Nanobody variants against ribosomal protein bS20

The nanobody covers a mostly helical surface of small ribosomal subunit protein bS20 from Spirochaetota, where arginines and lysines lie among small polar and hydrophobic side chains. Every structure and outcome here is computed, and none is measured.

Target sequence: MPNNLNAAKRQRQNVSRRLRNRTVKSSCKTAIKAFEVALKDNNKEVAEEKFKLSVKMLDSAAGKGIFHKNTVARKKSRMSAALAGINA

Starting nanobody: QVQLVESGGGLVQPGGSLRLSCVASGFTLSGDGIFGSGWFRQAPGKEREGLSLISGVPGGTTSYSDSVKGRFTISRDNAKNTVYLQMNSLKPEDTAVYYCVAEVFVPSHIEDYWGQGTQVTVSS

Predicted starting complex, target first:
């Protein structure tokens, strides 16, 4: 059996998986950056909106295994604490 | 119901160009439920190959596979709820069924929705 066909199949699957993971990570990063910008601008309404979006995205990405659950938990905790600081 | 519908495929000579369109209904391609949308293709006897994805988050980025980078351009028109693939410098190796995909986040998972596909044939 030709090993080159199986290796080529695995290569195409790996490329497609990396593309998807890159897009998920990029989308999470963009949402988190929008949250961080809203915090810097002291814009409470937008910060709360982007926090909720970021949490949903991070939890979904962690469930897919794109991020480690402990990494996501720490990030959410830091974001929640930062948000509480402007609400006070 | 969630639906993705591709159009714009056809027969083209090597070196030519095509523009594919994918219209979404039942959800928005840029919004709170979407990681991204974009294009895969499948040549006969091969597995689906990812080509390009565009983030669903406003201000987000695009990604391309190395096989199409520089030749293909993805874009999205939020008003028409449509994602496009501009394909330039087409080669016979680009012959495939092209599928639109949307990556939706749900609790603890990512769900993919696929279109029915549109045939692109590059032949002299």
């Amino acid at each position: 059996m030709p090993n080159n066909l199986n290796a080529a199949k695995r290569q195409r699957q790996n490329v497609s998986r990396r593309l998807r993971n890159r897009t998920v990570k990029s989308s999470c990063k963009t949402a988190i950056k929008a949250f961080e910008v809203a915090l810097k601008d002291n814009n409470k309404e937008v910060a709360e909106e982007k926090f909720k979006l970021s949490v949903k995205m991070l939890d979904s990405a962690a469930g897919k295994g794109i991020f480690h659950k402990n990494t996501v938990a720490r990030k959410k905790s830091r974001m929640s604490a930062a948000l509480a600081g402007i609400n006070a | 119901q969630v639906q993705l519908v591709e159009s714009g495929g056809g027969l083209v000579q090597p070196g030519g160009s095509l523009r594919l369109s994918c219209v979404a209904s039942g959800f928005t391609l840029s919004g709170d439920g979407i990681f991204g949308s974009g294009w895969f293709r499948q040549a006969p006897g091969k597995e689906r190959e990812g080509l390009s994805l565009i983030s669903g988050v406003p201000g987000g980025t695009t990604s391309y596979s190395d096989s199409v980078k520089g030749r293909f351009t993805i874009s999205r028109d939020n008003a028409k709820n449509t994602v496009y693939l501009q394909m330039n410098s087409l080669k016979p190796e680009d012959t495939a069924v092209y599928y639109c995909v949307a990556e939706v986040f749900v609790p603890s998972h990512i769900e993919d929705y696929w279109g029915q596909g549109t045939q692109v044939t590059v032949s002299s």

Numbering is sequential along each chain and follows no antibody scheme. Each variant is made from, and compared with, the best design so far, called the incumbent.

What does G36Y/T61K/H109D do, given that G36 grazes target T23, T61 hydrogen-bonds to target S26, and H109 brushes target S60 and K64? It is predicted to be strongly deleterious. The variant cannot be placed reliably on the target. Crowding by tyrosine or loss of the threonine bond could be responsible.

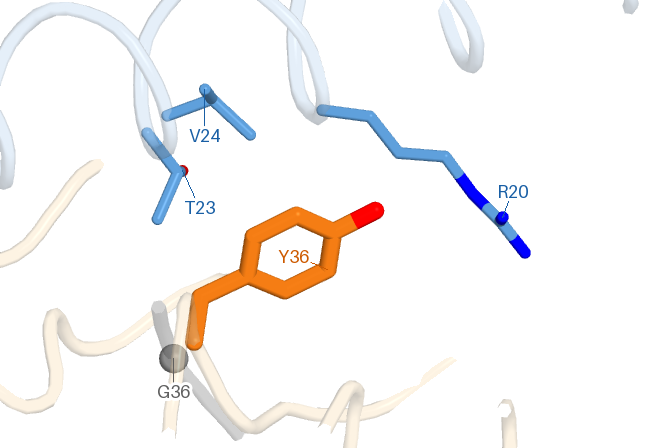
G36Y laid onto the earlier pose, with the old residue gray, the new one orange, and target R20, T23 and V24 blue. Here and below, any dashes link polar atoms that lie close in one sampled model; the text counts only contacts that most of the models share.

How does V57I fare in CDR2, where valine rests against target S27, T30 and M57? The prediction is neutral, so valine stays. Isoleucine meets the same residues, and its extra carbon appears to add little.

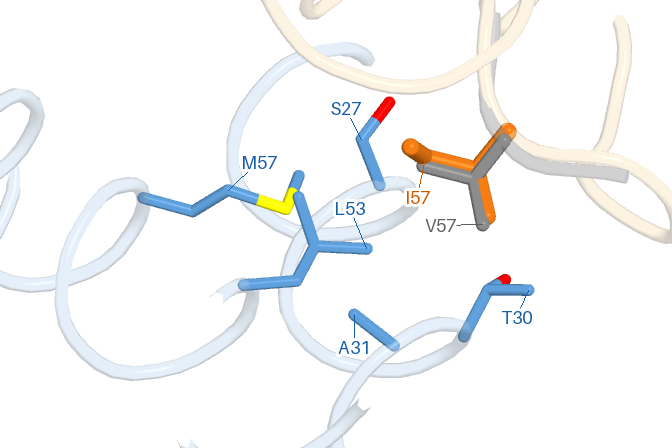
V57I beside target S27, T30, A31, L53 and M57.

What about G59A/T61A/F105G, when G59 skims target T30, T61 bonds to target S26, and F105 in CDR3 lies against target L53, K56 and M57? This variant comes out far behind in the prediction, with no dependable binding arrangement. Removing a hydroxyl and loosening CDR3 with glycine may both contribute.

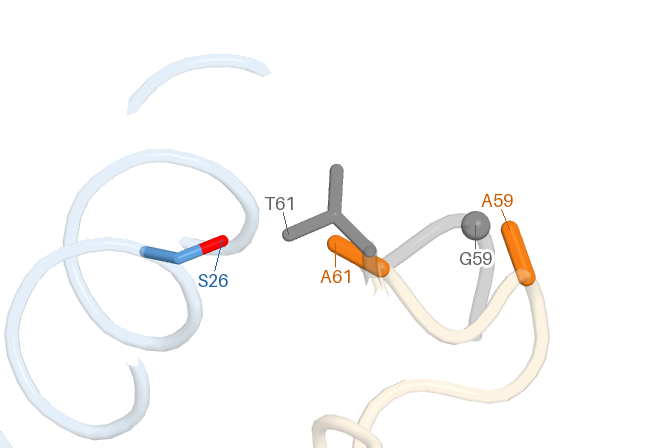
T61A and G59A laid onto the earlier pose near target S26.

What follows from L53D/G60A/E103S? The binder's L53 sits against target L19, R20 and T23, while G60 grazes target T30 and E103 grazes target R20, T23 and V24. The variant is expected to be a weaker binder. D53 keeps only target T23, A60 has no lasting contact, and S103 just reaches target R20. Hydrogen bonds to target S16 and S27 disappear elsewhere, despite some new packing. Aspartate probably covers leucine's hydrophobic patch poorly, though its effect is not isolated.

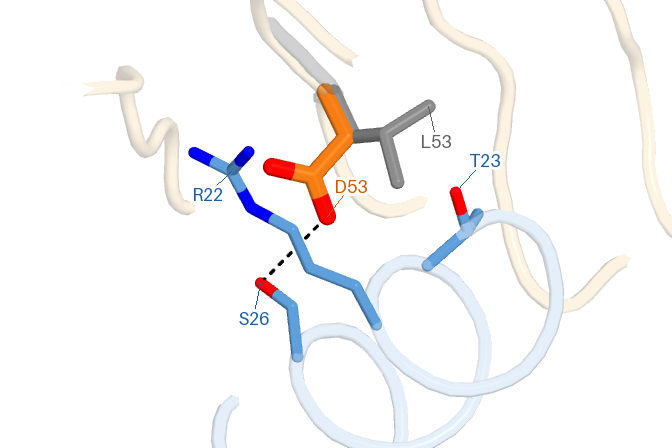
L53D near target R22, T23 and S26, with the old binder laid onto the new pose.

How does G60I/F105S/H109G compare, replacing G60 near target T30, the ring against target L53, K56 and M57, and the histidine brushing target S60 and K64? It comes out ahead in the prediction and becomes the incumbent. S105 and the backbone of G109 both hydrogen-bond to target S60, while I60 makes no persistent contact. The binder also gains packing against target R12, S16 and R22, but its S55 loses a bond to target S27. A small polar residue may let CDR3 settle around target S60, although credit belongs to the set.

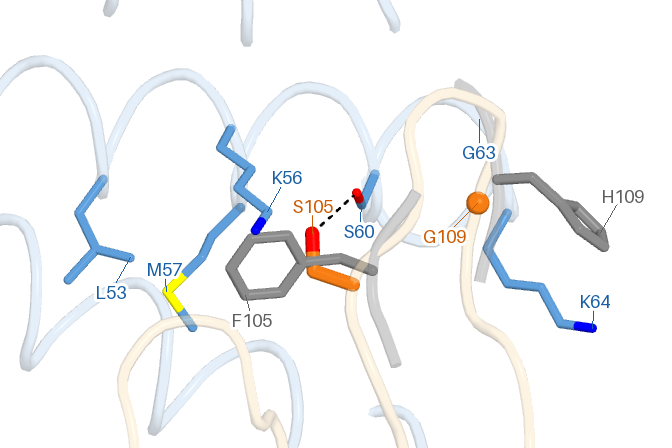
F105S and H109G with target L53, K56, M57, S60, G63 and K64.

Does G109L matter, where glycine bonds to target S60 through its backbone? The mutation is predicted to be beneficial and is carried forward. Leucine keeps that bond, and the binder's V57 loses its packing with target T30. These contacts do not explain the gain.

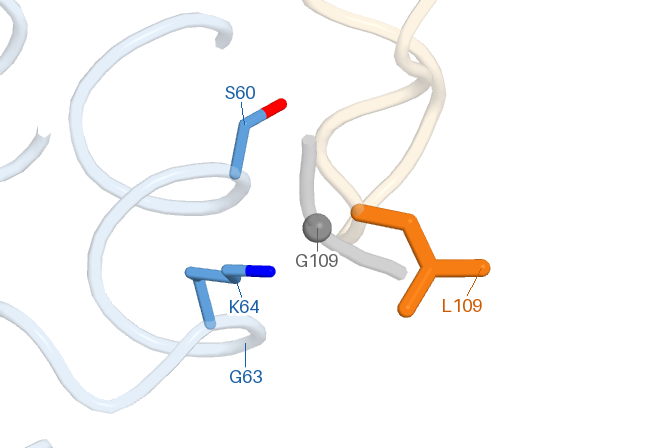
G109L beside target S60, G63 and K64.

What happens with P58G/E103I/L109H? P58 leans on target T30, E103 now packs against target R20 and forms a salt bridge with it, and the L109 backbone bonds to target S60. Together the mutations are expected to help, making this the incumbent. G58 only grazes target T30, I103 lightly meets target R20 and V24, and H109 keeps the backbone bond. The gain comes despite a lost salt bridge, and the contacts offer no clear cause.

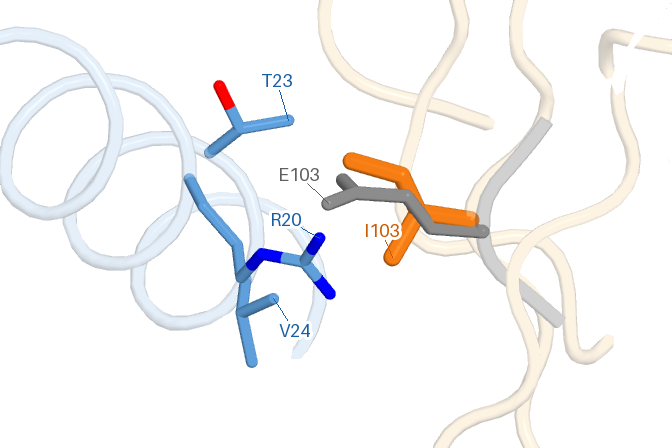
E103I beside target R20, T23 and V24.

What is the effect of S108K, at a CDR3 serine just within reach of target D59, S60 and G63? It comes out about level in the prediction and is not kept. Lysine makes the same faint contacts, with no salt bridge to target D59, while S105 loses a hydrogen bond to the target's K56 backbone.

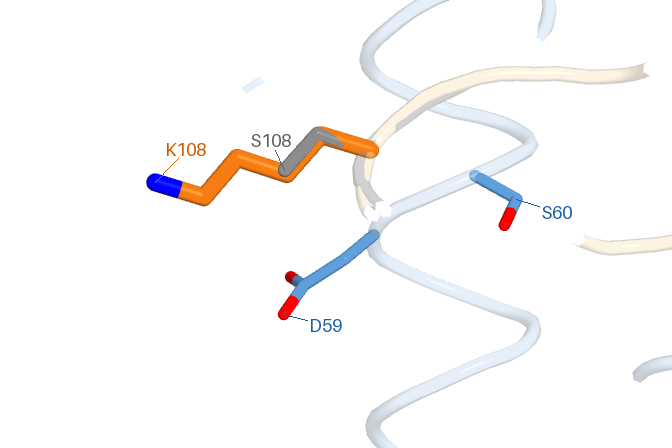
S108K near target D59 and S60.

How does CDR3 respond to S105P/S108G/I110E? S105 bonds to the target's K56 backbone and S60, S108 lies near target D59, S60 and G63, and I110 nestles against target V24, S60 and K64. The variant is expected to be a much weaker binder. The pose shifts, P105 and G108 hold no stable contacts, and E110 forms a salt bridge with target R18. Proline cannot donate serine's bonds, and glutamate probably suits isoleucine's hydrophobic site poorly.

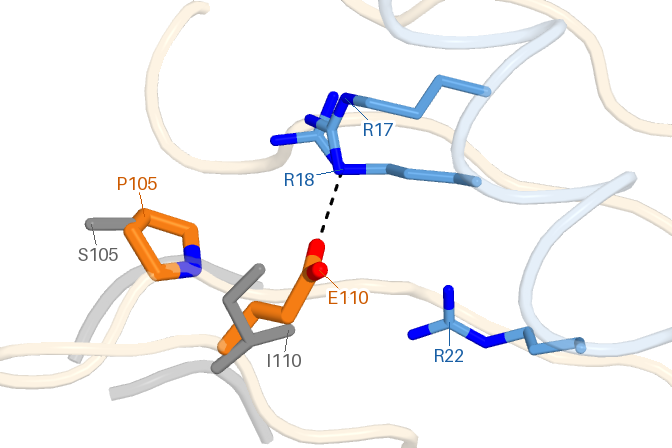
I110E and S105P with target R17, R18 and R22, the old binder laid onto the new pose.

And I34F/L53F/V106Y, where I34 skims target S27 and M57, L53 covers target L19 and T23, and the V106 backbone bonds to target S60? These mutations are expected to hurt considerably. F53 reaches target L19, R20 and T23, and the binder's V57 gains packing, but neither F34 nor Y106 stays in contact. The binder's F35 also loses target S60, and S105 its bond to target K56. The added bulk may unseat CDR3.

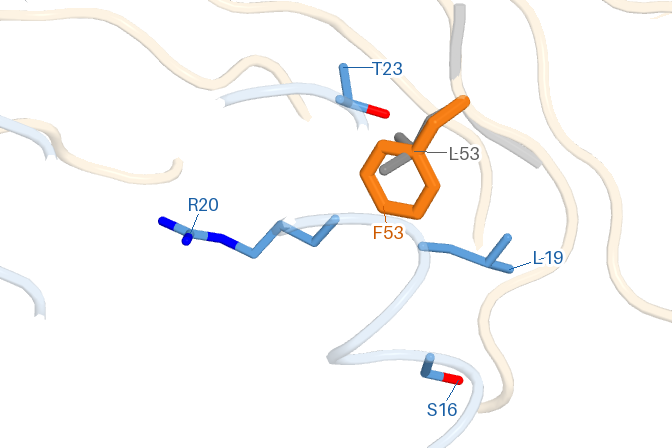
L53F with target S16, L19, R20 and T23.

What does S105Y do alone, replacing the serine bonded to target K56 and S60? It falls far behind in the prediction. Tyrosine lies against both residues but hydrogen-bonds to neither. This suggests that a hydroxyl close to the binder's backbone is worth more here than aromatic packing.

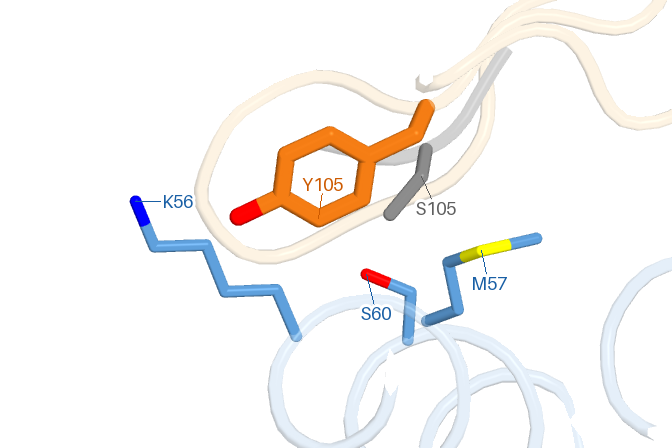
S105Y beside target K56, M57 and S60.

What comes of D112A, at the CDR3 aspartate that forms a salt bridge with target R20? The mutation is predicted to be highly deleterious, and the binder's placement becomes uncertain. Since nothing else is mutated, the charge pair is probably an important anchor.

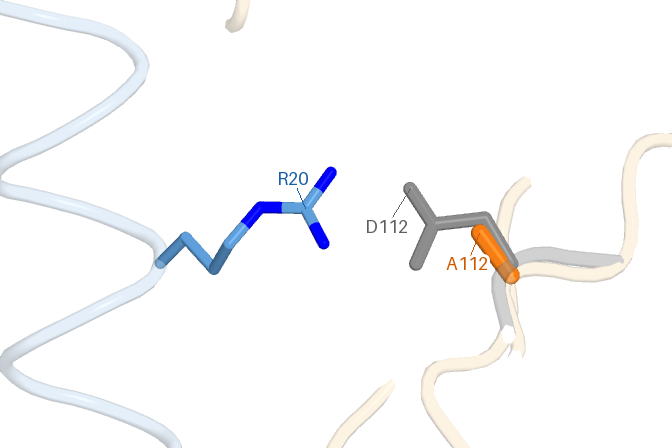
D112A laid onto the earlier pose beside target R20.

How does S55E perform in CDR2, where serine lightly touches target T23, S26 and S27? It is predicted to be neutral, and the incumbent stands. Glutamate hydrogen-bonds to target S26 and T30 and rests against target S27. The binder's G56 and T61 lose their own hydrogen bonds, so gains and losses plausibly cancel.

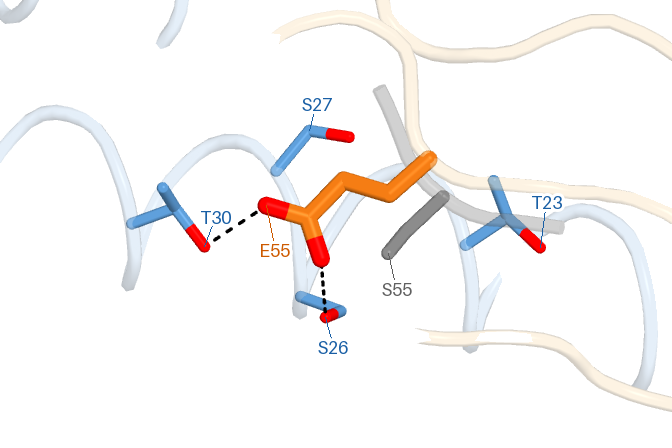
S55E with target T23, S26, S27 and T30.

What if D112E lengthens the acid paired with target R20? Binding is expected to be about the same, so aspartate stays. Glutamate preserves the salt bridge and adds packing against the arginine. Taken with the alanine result, this implies that charge matters more than length.

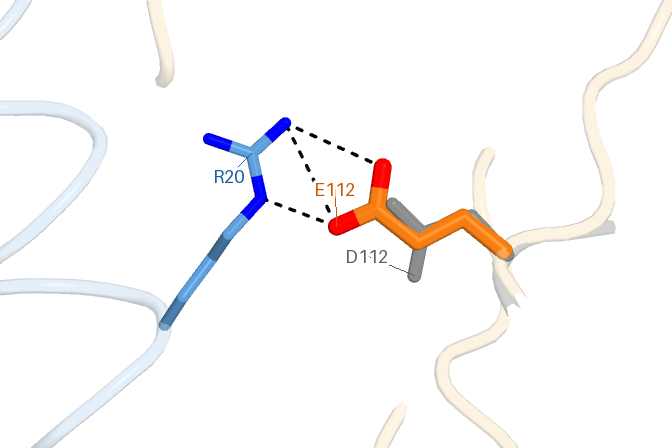
D112E beside target R20.

Where does F35I/S105T/V106T land? F35 in CDR1 fits against target V24, S27, M57 and S60, S105 bonds to target K56 and S60, and the V106 backbone bonds to target S60. The prediction puts the variant far behind. I35 retains a backbone bond to target S27 but no longer reaches target M57 or S60. T105 touches target K56 without serine's hydrogen bonds, while T106 keeps its backbone bond. Losing the ring at 35 or adding a branch at 105 could explain the drop.

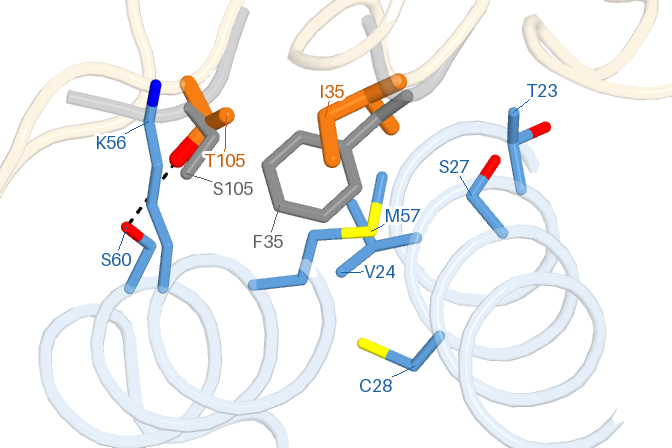
F35I and S105T with target T23, V24, S27, C28, K56, M57 and S60.

What results from S55N/I103P/D112S, with S55 near target T23, S26 and S27, I103 grazing target R20 and V24, and D112 paired with target R20? A far weaker binder is expected, and no trustworthy complex emerges. Loss of the acid may be enough, as with D112A, though proline could also distort CDR3.

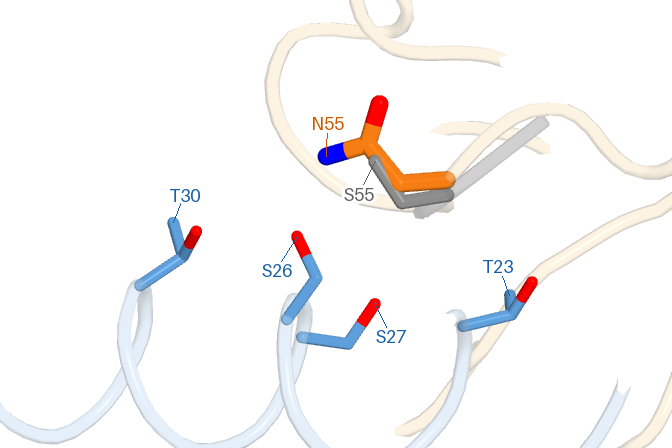
S55N laid onto the earlier pose near target T23, S26, S27 and T30.

How does I34D/G36R/S105M turn out, given that I34 brushes target S27 and M57, G36 skims target T23, and S105 bonds to target K56 and S60? It is expected to hurt greatly, leaving the binding geometry unresolved. Methionine lacks serine's hydroxyl, and the new CDR1 charges may be hard to accommodate, but these effects cannot be separated.

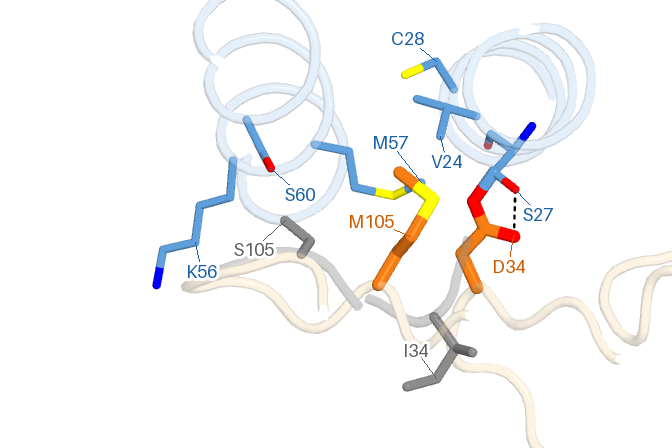
S105M and I34D with target V24, S27, C28, K56, M57 and S60.

The best design overall carries P58G/G60I/E103I/F105S, with position 109 back at its original histidine. It comes out far ahead of the start in the prediction, and its interface is modelled with confidence.

Final nanobody: QVQLVESGGGLVQPGGSLRLSCVASGFTLSGDGIFGSGWFRQAPGKEREGLSLISGVGGITTSYSDSVKGRFTISRDNAKNTVYLQMNSLKPEDTAVYYCVAIVSVPSHIEDYWGQGTQVTVSS

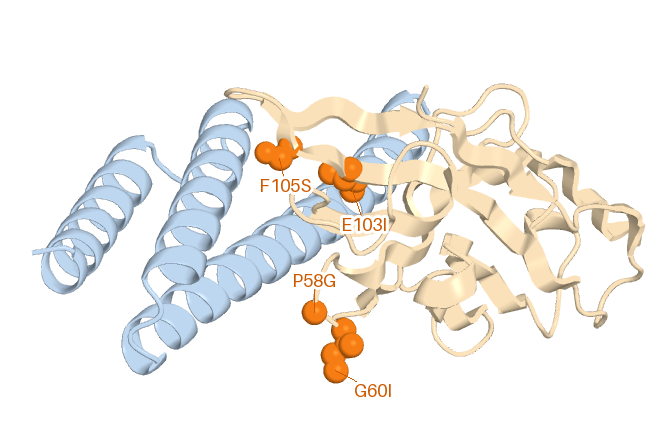
The final complex, with the target pale blue, the binder pale orange, and side chains that differ from the start as orange spheres.

What does this target want from a binder? The predictions most clearly favor an acid at binder position 112, either aspartate or glutamate, facing target R20, and a serine at 105 that bonds to the target's K56 backbone and S60. The backbones of binder residues 106 and 109 also engage target S60.

With less certainty, because the evidence comes from combined mutations, they favor an aromatic F35 against target V24, S27, M57 and S60, an aliphatic L53 over target L19 and T23, an aliphatic I110 against target V24, S60 and K64, and a T61 hydroxyl for target S26. Binder positions 55, 57 and 108 tolerate the substitutions tried singly. The predictions argue against neutralizing 112 or placing tyrosine at 105, and against combinations that put charge at 53 or 110, or bulk or charge at 34 and 36.